Client: The only tyrosine in UPF0235 protein CMA22_04155, my archaeal target, sits on a helix among the hydrophobic and acidic residues that a nanobody is modelled to cover. What makes a better nanobody for that site?

The target sequence is: MDVSSCIQKTLDGHLLIDIEVQPESKSSGITGFNDWRNRLSISVSAQAKDGKANQAVMHVLSKIFELNKSEIEIVSGHTSRMKKVKIIGAEPKEIIDYILHEVGA

The starting nanobody is: QVQLQESGGGLVQAGGSLRLSCAASERTLRPYTIGWYRQAPGKEREFVATITILGRIKYADSVKGRFTISRDNAKNTVYLQMNSLKPEDTAVYYCAAFRWRRGETITYWGQGTQVTVSS

The two are predicted to dock like this:
């Protein structure tokens, strides 16, 4: 499991994370890592309608990582389960470490 | 259940320094945002500093430039370095661990450690 494969740091110091979203789930949160697609798996309870699932994903990540609305955005995949999320000013090491402990056991 | 224990408090003269530690004995602090709060006699508990999972740090205005929060996940410990202490910093200092799960914030508090700054 190589969780760093879903994470890129941009030249301007932002973090990009490739995610895969499961909508209409009983739980909300980070649920695993997809080794086949190199994506962080995220479940949300919101419906699969584009606006609702996107808002739910940003809400979940902002709550987990304590981010303001201005610090997170979906930058691609607005109508797809496979999305790319930008986090302002984050370092890859901290997110990789969190993911490993949350899903790697 | 997360059990937090603060240490490093004590009596110090104004202008002095102390380093507080917050450690967990049974569970990792990695998935938690850790904060320091303080409560002086007769006052409400107030925010001092936080460090998030991503390493982002916030300070209360009253301590900016004097206090430094840091996190050592390998030692399962969070620190508060307090420099240039003033009598107004006298309080019981509490660490807290916050985690969001399933739509709610889960919070654990330590027992507190006394810091007394004499003039």

Consultant: We can compare each mutant with the running best, initially your starting design. Every structure and outcome here is predicted by a model, and none is measured. Numbering runs sequentially along each chain, without an antibody scheme, and mutations are always in the binder.

Client: Take W100A in CDR3. The tryptophan lies against the target's V60, K63 and I64.

Consultant: Computed binding goes down sharply, and the model cannot place the nanobody reliably. A methyl group probably covers too little of the helix surface that the indole occupies.

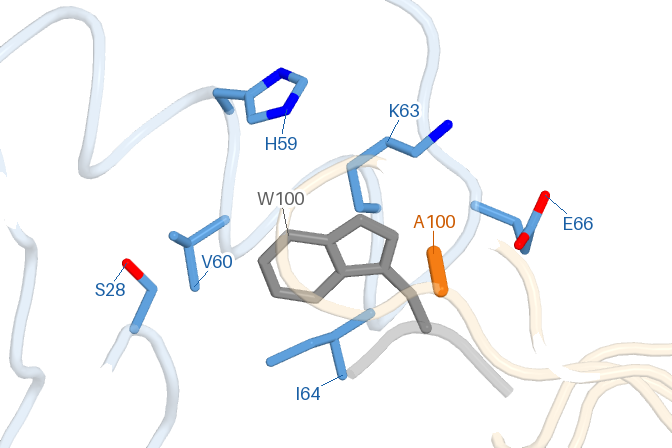
W100A is laid onto the earlier pose near target V60, K63 and I64, with the old side chain gray, the new one orange and target residues blue. The close-ups each come from a single predicted structure, whose polar contacts are dashed; only those that persist from model to model count as bonds in the text.

Client: And W100Q, facing the same residues?

Consultant: It is far inferior by the score, again with no dependable pose. Glutamine has more reach than alanine, but its polar amide seems a poor substitute for a broad ring.

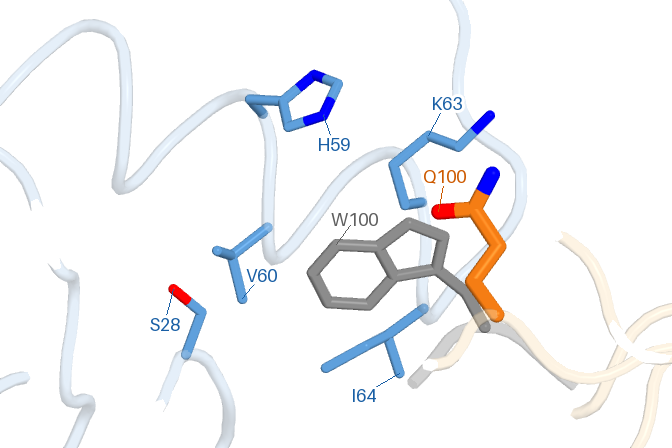
W100Q is overlaid on the earlier pose beside target V60, K63 and I64.

Client: In CDR1, the binder's P31 only grazes target Y98 and E102. What does P31L do?

Consultant: It is expected to help, and becomes the running best. The leucine rests on target Y98 and H101, while the binder's R101 gains a salt bridge to target E102. A longer nonpolar side chain plausibly reaches ring surfaces that proline leaves uncovered.

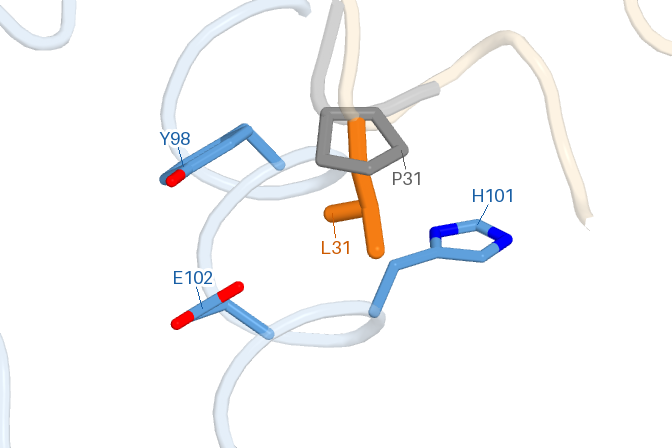
P31L is shown with target Y98, H101 and E102.

Client: Suppose L31N replaces that leucine on the rings, while R99N replaces a CDR3 arginine paired with target E102.

Consultant: That is a much poorer predicted binder, with no trustworthy placement. Lost packing, lost charge pairing or both could be responsible; this mutant cannot separate them.

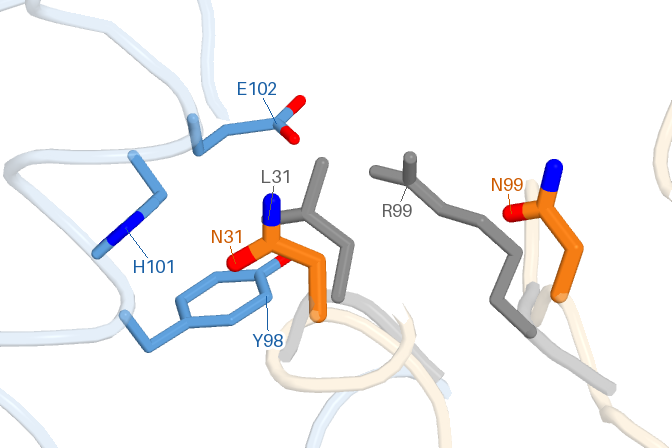
L31N and R99N are laid onto the earlier pose by target Y98, H101 and E102.

Client: What about L31D alone, where leucine meets target Y98 and H101?

Consultant: Computed binding falls steeply, and the pose becomes uncertain. Aspartate offers little nonpolar surface, and its charge may be repelled by the target's nearby E102.

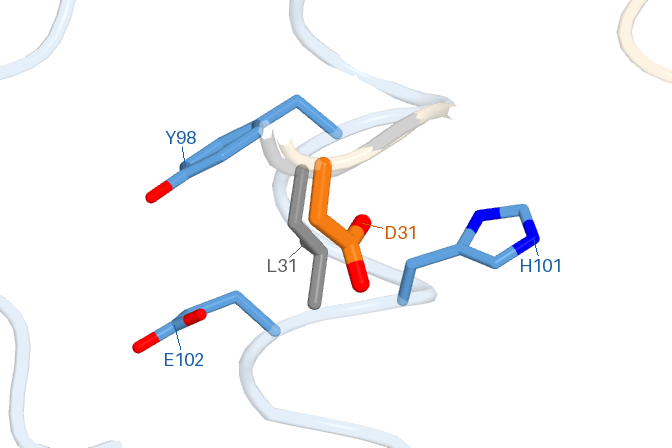
L31D is superimposed on the earlier pose near target Y98, H101 and E102.

Client: How does R101A fare, given that this CDR3 arginine bridges to target E102?

Consultant: It is about level by the score, so the running best stands. Alanine makes no lasting target contact. The bridge appears dispensable, perhaps because the binder's R99 already pairs with that glutamate.

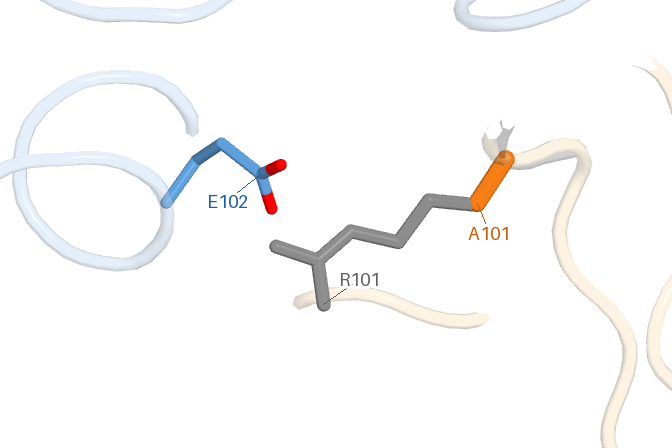
R101A is shown beside target E102.

Client: In the running best, the binder's W100 touches target S28 as well as V60, K63 and I64. What happens with W100R?

Consultant: It is expected to hurt badly, and no convincing complex emerges. A flexible, charged side chain probably cannot reproduce the indole's packing.

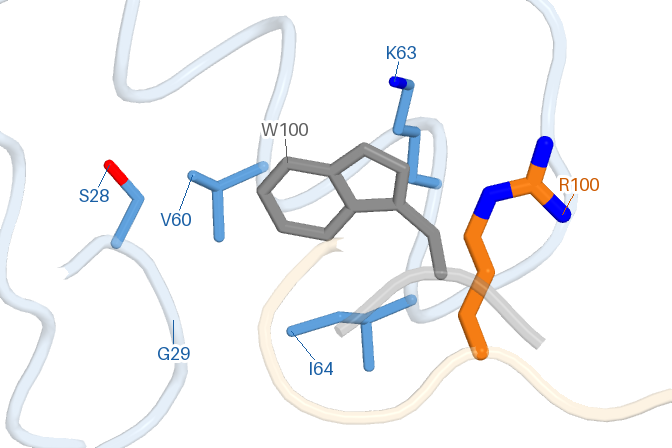
W100R appears with target S28, V60, K63 and I64.

Client: And W100Y, on that same patch?

Consultant: Computed binding is essentially unchanged, and tryptophan stays. Tyrosine leans on target K63 and I64, without the contacts to S28 and V60. This suggests that an aromatic face over K63 and I64 supplies most of what the position needs.

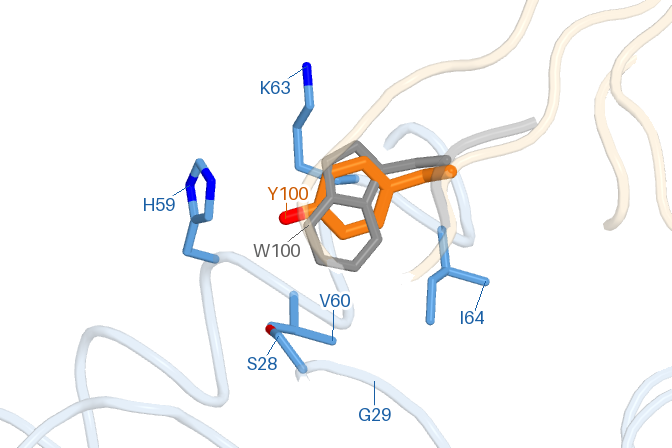
W100Y is drawn among target S28, V60, K63 and I64.

Client: What does R99N do by itself, at the salt bridge to target E102?

Consultant: It is far inferior by the score, and the nanobody has no reliable position. Asparagine is short and neutral, so arginine's reach, its charge or both likely matter. Compare R101A: two arginines can pair with one glutamate and differ greatly in importance.

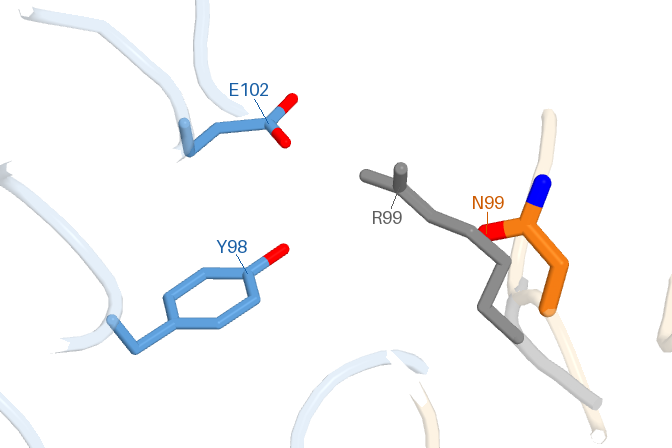
R99N is laid onto the earlier pose near target Y98 and E102.

Client: Consider R30L with L54G. The CDR1 arginine lies along target D97 and H101, forming a salt bridge with D97; the CDR2 leucine nestles against target F65 and I95.

Consultant: Together they make a far poorer predicted binder, whose placement is unresolved. One mutation removes a charge and the other a hydrophobic side chain, and either loss could explain it.

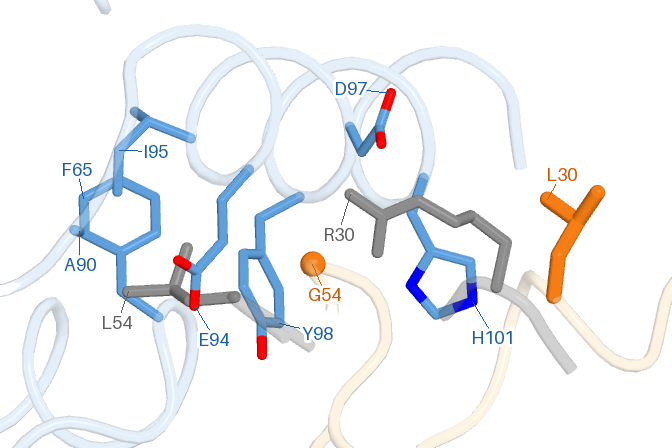
R30L and L54G are shown with target F65, I95, D97 and H101.

Client: How about T33S with R102G? The CDR1 threonine touches target E66, and the CDR3 arginine shares a backbone-to-backbone hydrogen bond with target S28.

Consultant: Computed binding goes up, and both mutations join the running best. Serine hydrogen-bonds to E66, while glycine merely brushes S28. The smaller serine may present its hydroxyl better, or glycine may relax the loop, but neither can be credited alone.

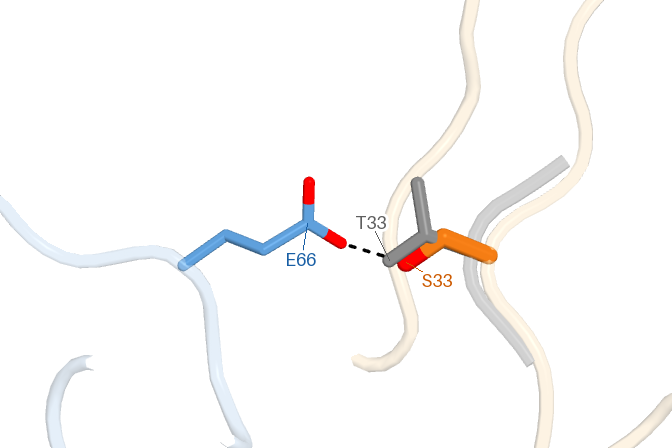
T33S is shown next to target E66.

Client: Now R56G with R99S. The CDR2 arginine pairs with target E71 and hydrogen-bonds to the backbone of target I88; the binder's R99 pairs with target E102.

Consultant: The combination is expected to hurt greatly, and yields no credible pose. Losing two salt bridges is a likely cause. Since replacing R99 alone can be this damaging, the worth of R56 remains unclear.

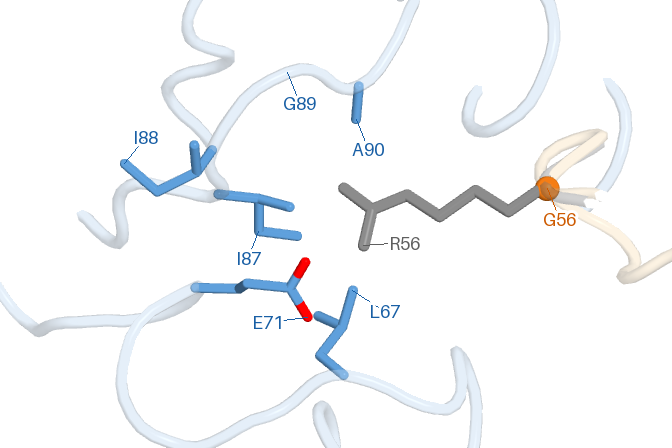
R56G is overlaid on the earlier pose near target L67, E71 and I88.

Client: The binder's F98, in CDR3, rests against target E66. What about F98I?

Consultant: It is superior by the score and is carried forward. Isoleucine has no persistent contact with the target, so the contacts do not explain the gain.

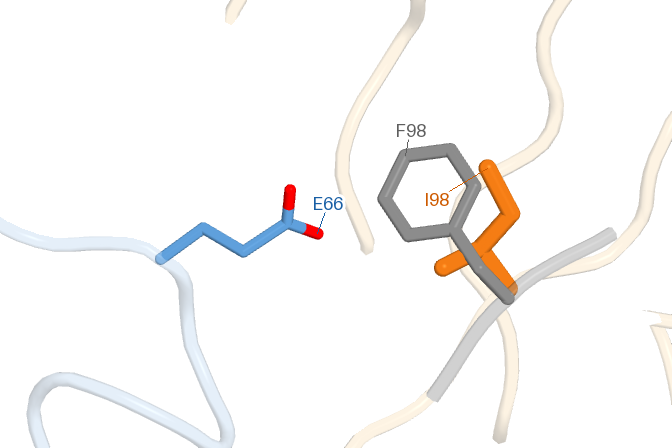
F98I is drawn with target E66.

Client: The binder's L31 now touches target Y98, H101 and E102, and its R99 hydrogen-bonds to Y98 besides bridging to E102. What of L31I with R99H?

Consultant: Computed binding goes down. Isoleucine keeps the same neighbours, while histidine makes only a hydrogen bond to E102. The binder's T28 replaces its R27 against target H101, and its I53 picks up target I64. The missing salt bridge is a plausible cause, though isoleucine's different branching may contribute.

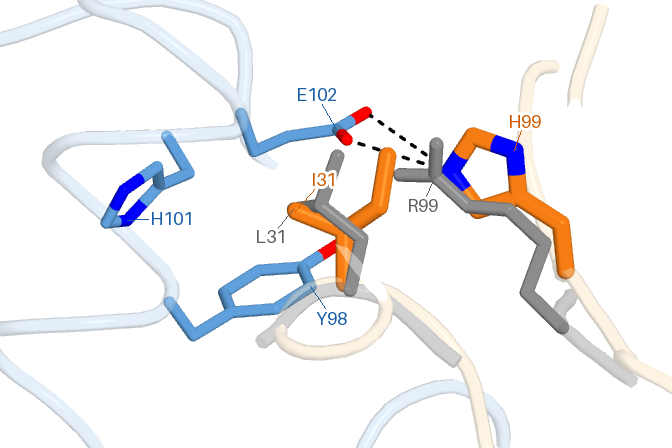
L31I and R99H appear beside target Y98, H101 and E102.

Client: And if that same L31I comes with L54Y, where leucine sits on target F65 and I95?

Consultant: This mutant is far inferior by the score. The nanobody shifts: its Y54 lies against target E94 and Y98 and hydrogen-bonds to D97, while its I31 has no stable contact. New hydrogen bonds reach the target backbone at S28, G89 and H101, but binder R27 and R30 lose their packing on target H101 and D97, respectively. Tyrosine may be too bulky for leucine's place, although its effect is not isolated.

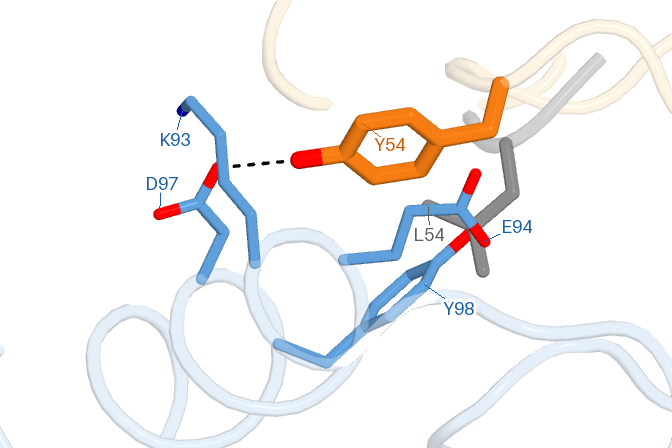
L54Y is shown near target K93, E94, D97 and Y98, with the old binder laid onto the new pose.

Client: What does L31Q do, in place of the leucine on target Y98, H101 and E102?

Consultant: It gives a poorer predicted binder. Glutamine still touches both rings and adds hydrogen bonds to E102 and the H101 backbone. However, binder R27 leaves target H101, and binder R99 loses its bond to target Y98. The new polar contacts may not repay the cost of taking an amide out of water.

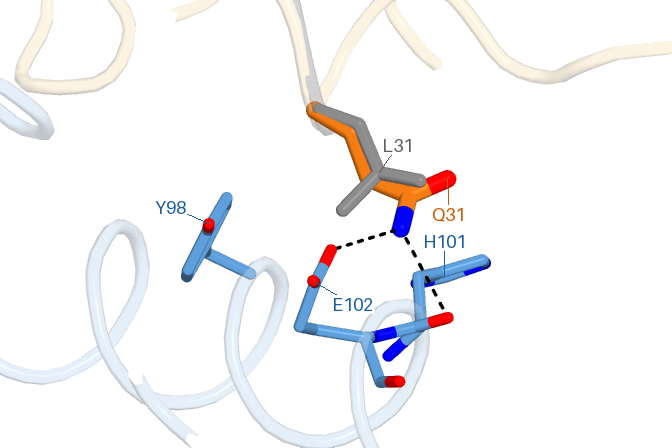
L31Q is drawn against target Y98, H101 and E102.

Client: In CDR2, the binder's I53 contacts the rings of target F65 and Y98. How does I53K compare?

Consultant: Computed binding drops a long way. Lysine bridges to target E66, hydrogen-bonds to the I64 backbone and touches I64 and Y98, but leaves F65. Binder R30 gains contacts with target E94 and Y98, while binder R27 loses target H101 and binder R99 its bond to Y98. Apparently, extra salt bridges cannot compensate for putting a charge in this hydrophobic spot.

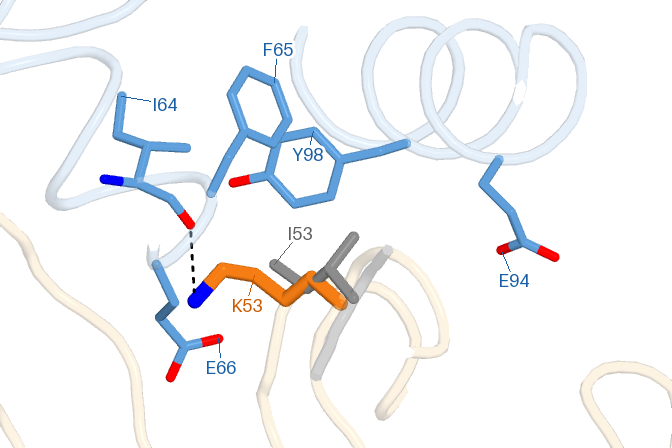
I53K is shown among target I64, F65, E66, E94 and Y98.

Client: What about W100R in the present running best, where tryptophan covers target V60, K63 and I64?

Consultant: It is expected to hurt, though less severely than before. Arginine lies along target K63 and E66 and forms a salt bridge with E66, while binder R99 loses its bond to target Y98. Giving up the aromatic packing probably costs more than the bridge returns. The milder penalty suggests that a mutation's effect depends on the surrounding sequence.

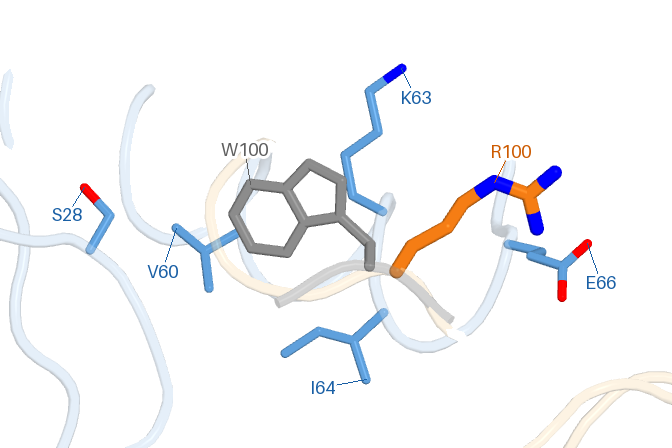
W100R is drawn with target V60, K63, I64 and E66.

Client: Which design comes out best overall?

Consultant: The one carrying P31L, T33S, F98I and R102G. It is a far better predicted binder than the start, with a confidently modelled interface.

Its sequence is: QVQLQESGGGLVQAGGSLRLSCAASERTLRLYSIGWYRQAPGKEREFVATITILGRIKYADSVKGRFTISRDNAKNTVYLQMNSLKPEDTAVYYCAAIRWRGGETITYWGQGTQVTVSS

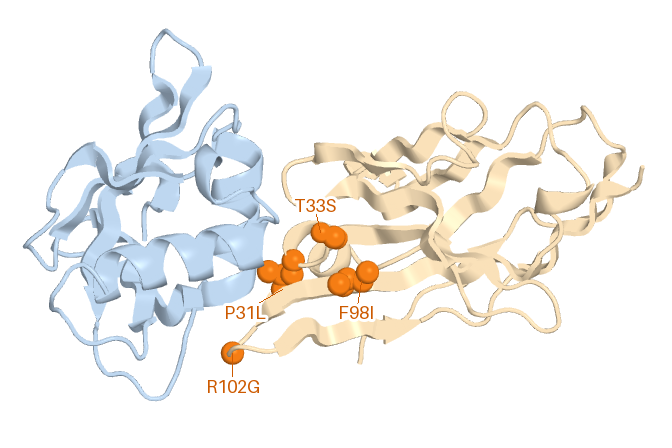
The whole final complex shows the target in pale blue, the binder in pale orange and side chains that differ from the start as orange spheres.

Client: So what does this target want from a binder?

Consultant: The predictions favor nonpolar packing on its helices, flanked by arginines that meet its acidic residues. They favor leucine at binder position 31, against target Y98 and H101, and aliphatic side chains at 53 and 54, over target F65, I95 and Y98. Binder position 100 does best with tryptophan or tyrosine across target K63 and I64.

Among the binder's arginines, R99 has the clearest support, pairing with target E102, whereas R101 appears optional. Binder R30 and R56 meet target D97 and E71 and seem worth keeping, though their evidence, like that for binder L54, comes only from double mutants. The predictions also favor the binder's S33 and G102 as a pair, and its I98 for reasons the contacts leave open.

They argue against polar or charged replacements at binder positions 31 and 53, shortening R99, and removing the aromatic ring at 100. An added hydrogen bond or salt bridge is not expected to help here when it displaces well-fitted hydrophobic packing.